# Reading a nanobody interface on a GYD domain protein

The starting design is a 126-residue nanobody (VHH) set against a helical surface of a GYD domain-containing protein from Planctomycetota. Every structure and binding outcome here comes from computation, with no laboratory measurement behind it.

Target sequence: MVRYLVLLKFTDQGIRNVADSIDRATAFRKAARDKGAEVEAHFWTLGAYDGVFILRAPDEATAAGLVLGLGHTASVSTNMLRAFDEAEFEEVLGHAT

Starting nanobody: EVQLLESGGGLVQAGDSLRLSCAASGRGFEEYAMGWFRQAPGKEREFVAAIAPTSLRTYYADSVKGRFTISRDNAKNTVYLQMNSLKPEDTAIYYCAASDDFDSGLIYRPSIYDYWGQGTQVTVSS

Here is the predicted structure of the unmutated complex.
């Protein structure tokens, strides 16, 4: 399982239809579960970004495909951050030397 | 995946009311956008009403607005169409539909719905 932090900004279309945002998120959570992934948390935010969710997926291709599918509605732009927990990051550090 | 079964159709007179039900089986009913469509003989399937999965916002065709009410009961996995002040023009087969996607600008299009019931006949005589 791999984890991503996905940062969201509304596009012009997304802000015009901002009332859809909660129901679009419901659709995405279902799409994620159907592919063996999970949205572990989702927040709508103020500031530089308009939202963030944490996606846990069986592999990187699944995560990327789900996020690309989210972009098809042209309602949000996305910025994916591969996230490592403490145990995973210890393994990463093993390669830094 | 969801399976849909409509009920409550029948023969009524103009001005009468009917309530259609659509029972869903399968997982995740509460996450589907639900819609009602209808098709009269020789006509294309047309949008009647839809209800969003989480916000529960409702959408209606102009021809039924003020007369029909869509609602859902997630505990019973059921969506309803209350049809009041029925007219002969409302005569059609009524289909329940479900979509695992949501877009308020496209919710009236049959193509966004992935799952369909077999339909229930509503006939309104003058």

Numbering runs sequentially along each chain, not by an antibody scheme, and all substitutions are in the nanobody.

Its CDR1 loop lies against the target's Thr26, Lys30 and Arg33. CDR2 meets target residues Ala19, Ile22, Asp23 and Thr26, while CDR3 reaches the target's Asp20, Asp23 and Lys30. Each mutant is built on the running best and compared with it, beginning with this design.

## 1. Ser55Thr and Asp101Ser

Ser55 in CDR2 hydrogen-bonds to the target's Asp23, and Asp101 in CDR3 grazes the target's Ala27. What follows when they become threonine and serine?

Prediction: The pair is predicted to improve binding, and both substitutions enter the running best. Thr55 keeps the hydrogen bonds and now nestles against target Ile22 and Asp23, while Ser101 still skims Ala27. The added methyl group may help, as may shedding a negative charge near an acidic surface.

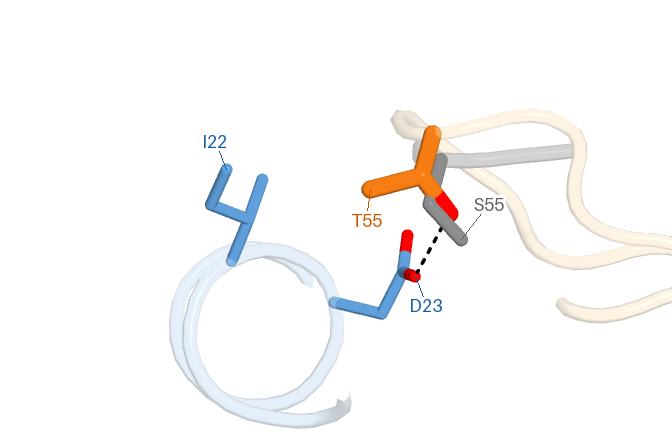
Ser55Thr beside target Ile22 and Asp23, with the old side chain gray, the new one orange and target residues blue. Throughout, dashed lines are the polar contacts of just the one model drawn; the text counts only contacts that most of the models share.

## 2. Ala33Gly

Ala33 in CDR1 has no lasting contact with the target. Does removing its methyl group matter?

Prediction: The mutant is expected to be a weaker binder and is dropped. Gly33 makes no stable contact either, so the interface offers no explanation; glycine may loosen the loop.

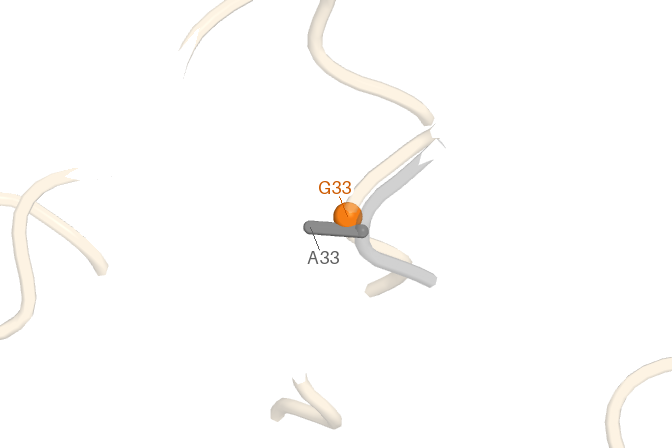
Ala33Gly, with no target residue near enough to draw.

## 3. Phe102Leu and Asp103Lys

In CDR3, Phe102 rests against the target's Asp20 and Asp23, and Asp103 sits near the like charge of Asp20. How do leucine and lysine fare there?

Prediction: A large predicted loss rules out the pair. The nanobody cannot be placed reliably, so there are no new contacts to read. Losing the broad aromatic face may outweigh any benefit of reversing the charge, but neither substitution is tested alone.

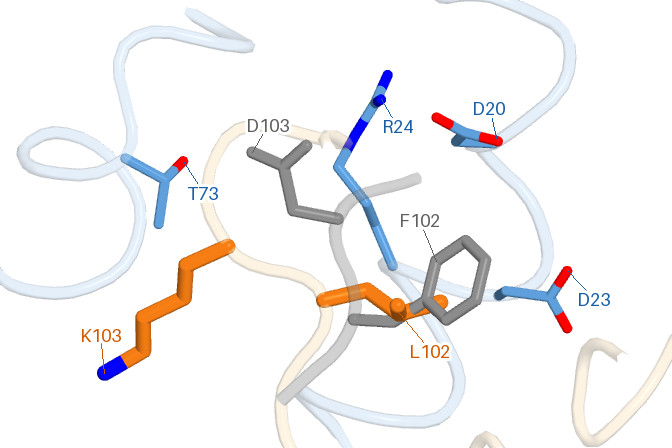
Phe102Leu and Asp103Lys with target Asp20, Asp23, Arg24 and Thr73.

## 4. Thr54Glu

Thr54 in CDR2 touches the target's Ile22 and hydrogen-bonds to its Thr26 and, through backbone, to its Asp23. What does glutamate do here?

Prediction: It is predicted to impair binding severely, and Thr54 stays. No dependable binding arrangement emerges. The site probably suits threonine's compact shape and hydroxyl, whereas glutamate is longer and brings negative charge toward Asp23.

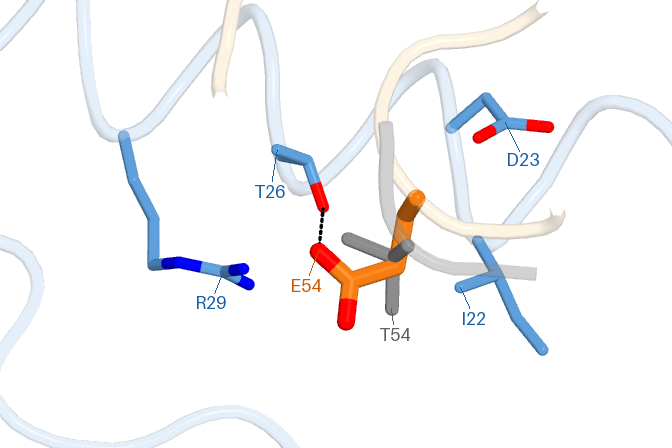
Thr54Glu with target Ile22, Asp23, Thr26 and Arg29.

## 5. Tyr32Pro

Tyr32 in CDR1 leans on the target's Lys30. What happens with proline in its place?

Prediction: This mutant is predicted to bind more weakly and is set aside. Pro32 does not hold on to the target, and neighboring Glu31 loses both its contact with Lys30 and its salt bridge to target Arg33. The nanobody's Glu30 pairs with Arg33 instead, suggesting that proline reshapes the loop as well as removing the ring.

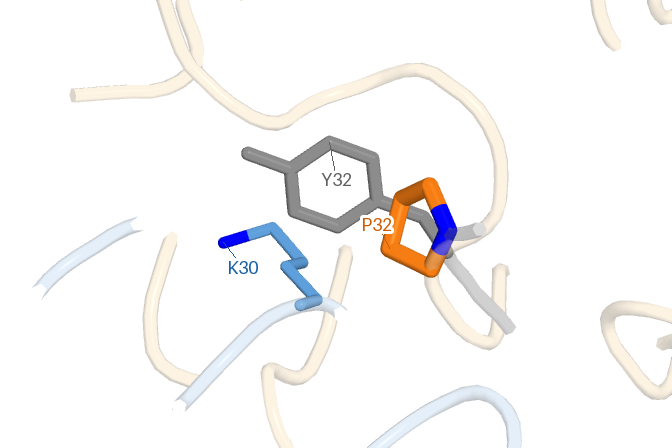
Tyr32Pro beside target Lys30.

## 6. Ser101Asn and Ser104Thr

Ser101 lightly brushes the target's Ala27, while Ser104, also in CDR3, hydrogen-bonds to the target's Asp20. Is there room for slightly larger polar residues?

Prediction: Together they are predicted to diminish binding sharply, so neither is kept. Asn101 still brushes Ala27, and Thr104 retains the hydrogen bonds while pressing against Asp20. These contacts do not explain the loss, though crowding at position 104 is possible.

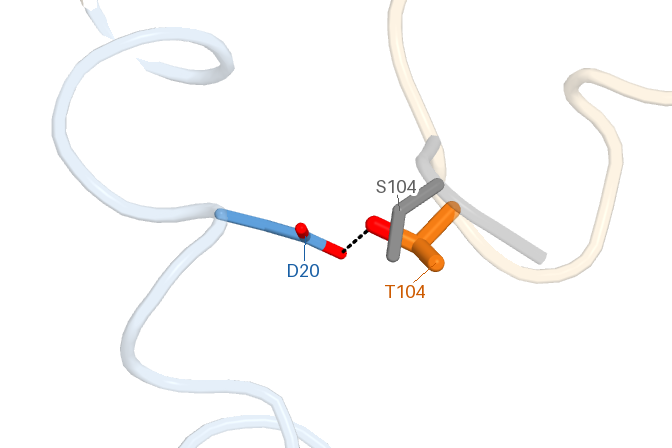
Ser104Thr beside target Asp20.

## 7. Glu31Asn

Glu31 in CDR1 lies against the target's Thr26 and Lys30 and forms a salt bridge with its Arg33. How does neutral asparagine compare?

Prediction: The result is a predicted loss, and Glu31 remains. Asn31 still meets Thr26 and Lys30, but a hydrogen bond to Arg33 replaces the salt bridge. This basic end of the site appears to favor a negatively charged partner.

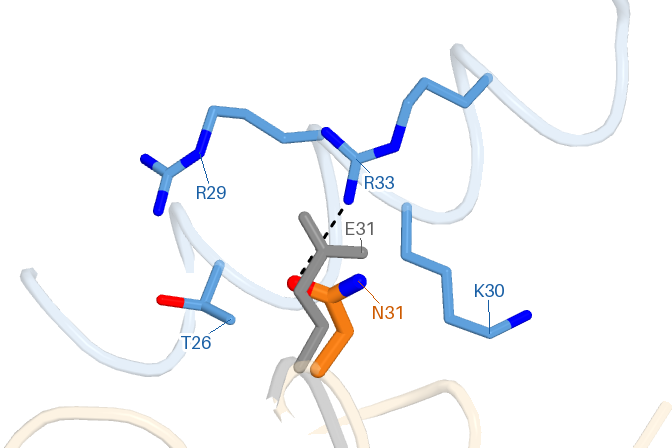
Glu31Asn with target Thr26, Arg29, Lys30 and Arg33.

## 8. Ile112Phe

Ile112 in CDR3 makes no consistent contact with the target. Does an aromatic ring here change anything?

Prediction: Phenylalanine is predicted to boost binding and joins the running best. It also stays clear of the target, so contacts cannot account for the gain. It might support the CDR3 conformation from within the nanobody.

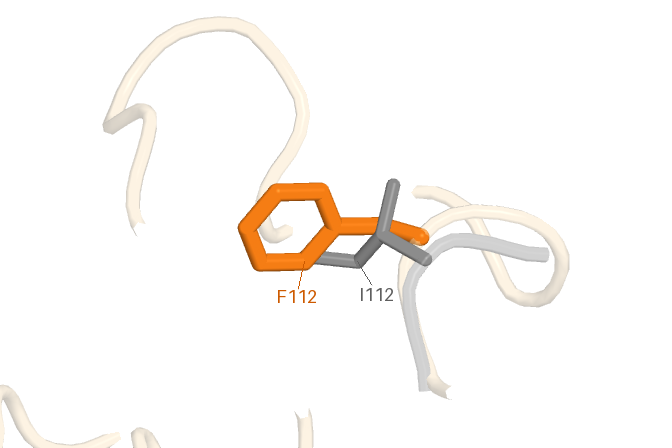
Ile112Phe, with no target residue within drawing range.

## 9. Arg57Lys and Ser104Arg

Arg57 in CDR2 now only grazes the target's Ala19, and Ser104 hydrogen-bonds to the target's Asp20. What comes of lysine and arginine at these positions?

Prediction: The mutant is expected to be a far weaker binder and is discarded. Its position on the target becomes uncertain. Arginine could in principle pair with Asp20, but may be too bulky for serine's place; Lys57 could also contribute.

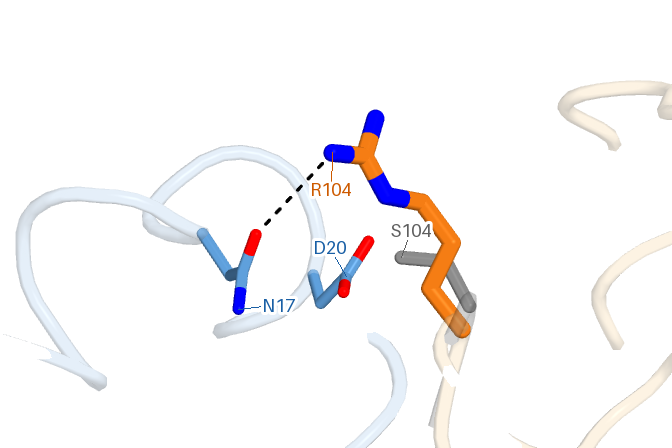
Ser104Arg with target Asn17 and Asp20.

## 10. Asp103Glu and Ser104Asn

Asp103 lies near the negative charge of the target's Asp20, to which Ser104 hydrogen-bonds. What if both side chains grow?

Prediction: Binding suffers a large predicted loss, and the running best stands. Glu103 just reaches target Thr73. Asn104 touches target Asn17 and Asp20 and hydrogen-bonds to target Arg24, while the nanobody's Asp100 settles against target Lys30. The hydrogen bonds to Asp20 are gone, however. Every mutant so far that enlarges position 104 fares badly, hinting that serine fits best, although each carries another substitution.

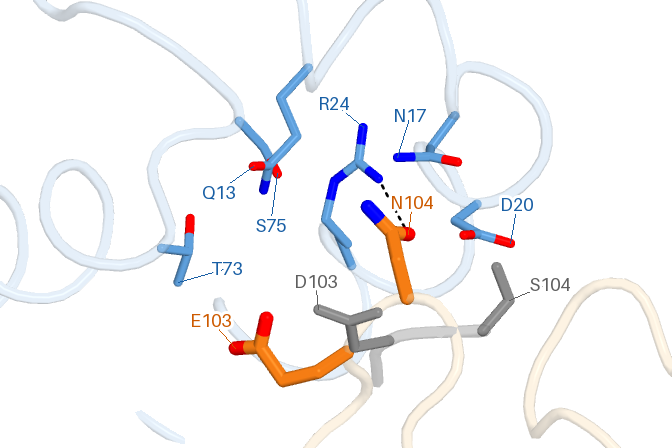
Ser104Asn and Asp103Glu with target Gln13, Asn17, Asp20, Arg24, Thr73 and Ser75.

## 11. Pro53Ile and Asp103Gly

Pro53 in CDR2 sits against the target's Asp23 and Thr26, and Asp103 remains close to the target's Asp20. How does the design respond to isoleucine and glycine?

Prediction: It is predicted to bind much more weakly, so both original residues stay. Ile53 touches Thr26 and makes a backbone hydrogen bond to Asp23, while Gly103 skims Asp20. The nanobody's Arg57 and Asp100 gain contact with target Ala19 and Lys30 respectively, but its Glu31 leaves Thr26. Removing a proline and adding a glycine may slacken both loops, outweighing any relief from charge repulsion.

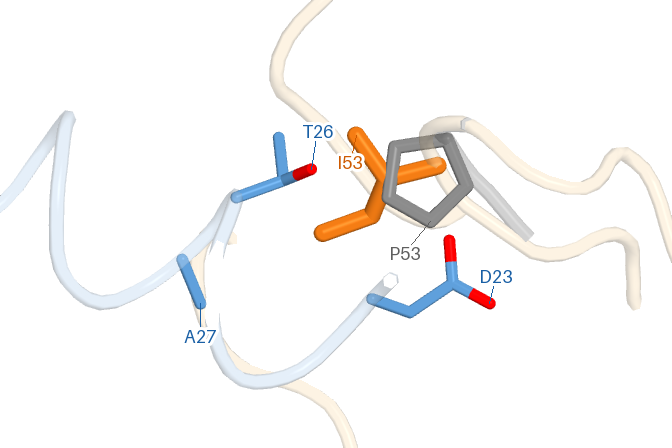
Pro53Ile with target Asp23, Thr26 and Ala27.

## 12. Thr54Ser and Asp100Trp

Thr54 touches the target's Ile22 and hydrogen-bonds to its Asp23 and Thr26. Asp100 in CDR3 forms a salt bridge with target Lys30. What do serine and tryptophan bring?

Prediction: The pair is predicted to impair binding greatly and is not retained. Ser54 preserves the hydrogen bonds but, lacking the methyl group, loses Ile22. Trp100 lies against Lys30 with no charge to pair with it. Either missing interaction, or both, could be responsible.

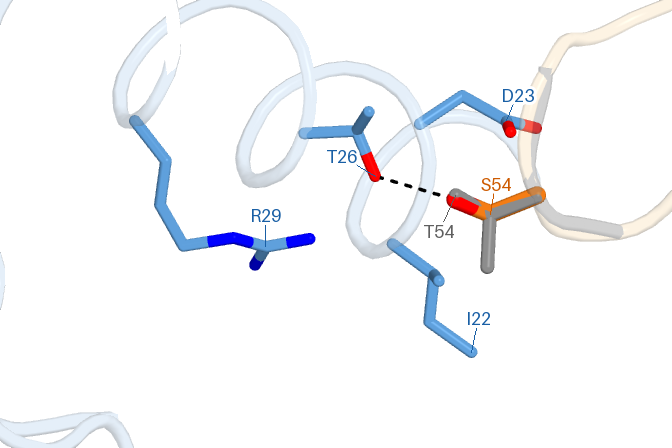
Thr54Ser with target Ile22, Asp23, Thr26 and Arg29.

## 13. Ser101Arg and Leu106Lys

Ser101 has only glancing contact with the target's Ala27, and Leu106 in CDR3 has no regular target partner. What is the effect of making both positive?

Prediction: A predicted gain makes this mutant the running best. Arg101 still only grazes Ala27 and Lys106 has no partner, though the nanobody's Asp100 now rests against target Lys30. The added charge may complement the target's acidic Asp20 and Asp23 from a distance, but the individual contributions are unresolved.

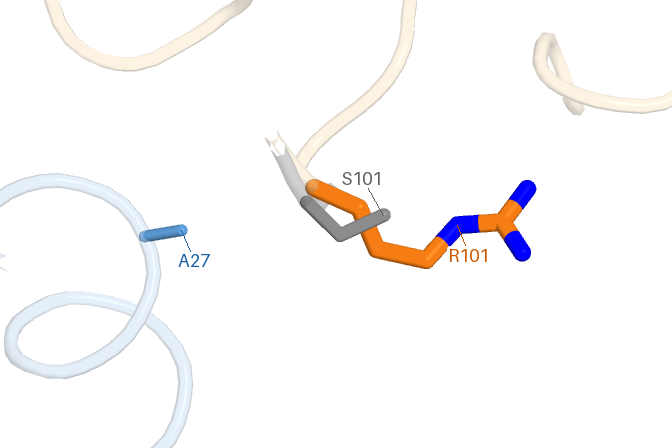
Ser101Arg beside target Ala27.

## 14. Tyr32Glu and Thr54His

Tyr32 contacts the target's Lys30, while Thr54 engages target Ile22, Asp23 and Thr26. How do glutamate and histidine perform in their places?

Prediction: They are predicted to diminish binding markedly, and neither carries forward. Glu32 keeps the contact with Lys30 and adds a salt bridge, but the nanobody's Asp100 no longer rests against that lysine. His54 touches Ile22 and Thr26 and keeps the backbone bond to Asp23, yet loses the hydrogen bond to Thr26. The new charge pair apparently cannot make up for giving up the tyrosine ring and threonine's fit.

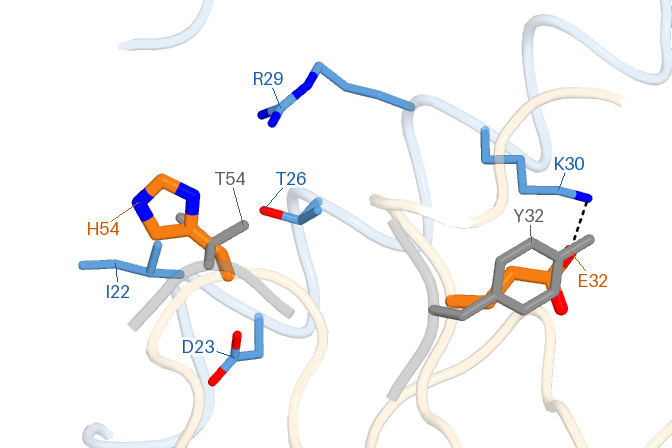
Thr54His and Tyr32Glu with target Ile22, Asp23, Thr26, Arg29 and Lys30.

## 15. Lys106Leu and Tyr108Asp

Neither Lys106 nor Tyr108 in CDR3 touches the target persistently. What follows from restoring leucine at 106 and putting aspartate at 108?

Prediction: Predicted binding is essentially unchanged, and the running best keeps Lys106 and Tyr108. Neither new residue engages the target. Both positions seem tolerant, and Lys106 may matter little, unless the two effects cancel.

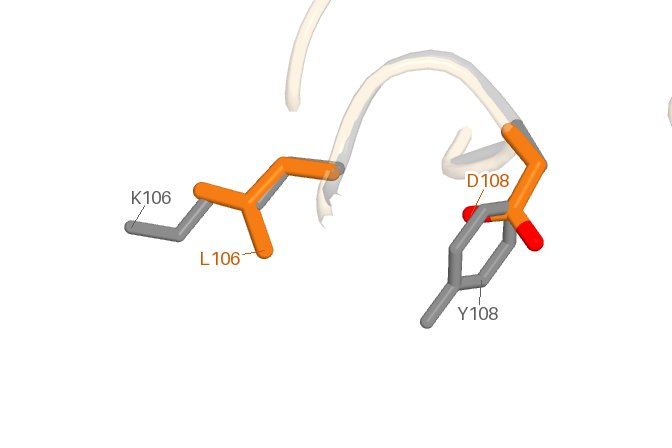
Lys106Leu and Tyr108Asp, with no target residue close enough to show.

## 16. Tyr32Trp and Phe102Glu

Tyr32 lies along the target's Lys30, and Phe102 covers the target's Asp20 and Asp23. What results from tryptophan and glutamate here?

Prediction: This mutant is expected to be a much weaker binder and is not adopted. No trustworthy placement is found. Glu102 would remove the ring, as Leu102 does, and also put negative charge beside acidic residues. The bulkier Trp32 may share responsibility.

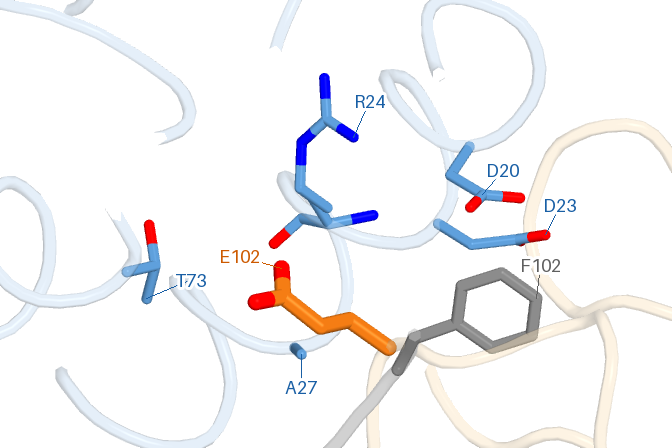
Phe102Glu with target Asp20, Asp23, Arg24, Ala27 and Thr73.

## The resulting design

The overall best is mutant 13, which differs from the start by Ser55Thr, Asp101Arg, Leu106Lys and Ile112Phe. It is predicted to bind far more tightly than the starting design, with a confidently modelled interface.

Final nanobody: EVQLLESGGGLVQAGDSLRLSCAASGRGFEEYAMGWFRQAPGKEREFVAAIAPTTLRTYYADSVKGRFTISRDNAKNTVYLQMNSLKPEDTAIYYCAASDRFDSGKIYRPSFYDYWGQGTQVTVSS

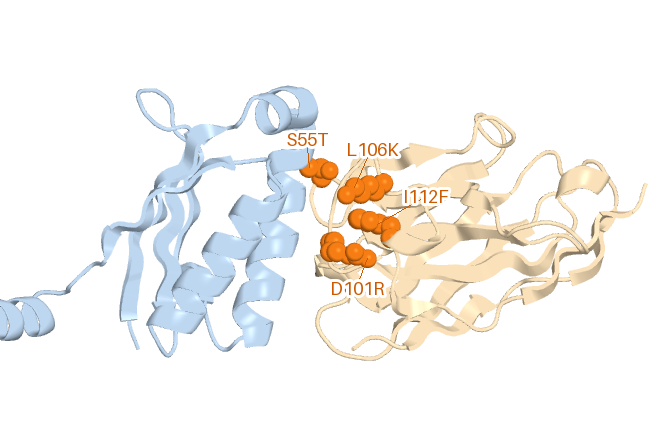
The final complex, with the target pale blue, the nanobody pale orange and side chains that differ from the start as orange spheres.

## What this target wants

Around the target's Ile22, Asp23 and Thr26, the predictions favor compact CDR2 residues: proline at 53, and threonines at 54 and 55 that combine hydrogen bonding with nonpolar contact. At the target's Asp20 and Asp23, they favor the aromatic face of Phe102, with a small Ser104 hydrogen-bonding to Asp20. At the target's Lys30 and Arg33, they favor acidic Asp100 and Glu31 for salt bridges and the Tyr32 ring against the lysine.

At the interface's edge and beyond, the best predicted design has arginine at 101 and phenylalanine at 112. Asp103 looks unfavorable beside the target's Asp20, yet no mutant replacing it brings a predicted gain.

The predictions argue against glutamate at 54, losing the charge at 31, proline at 32 and glycine at 33. Less certainly, because the evidence comes from paired substitutions, they also discourage enlarging Ser104 or replacing Pro53, Asp100 or Phe102.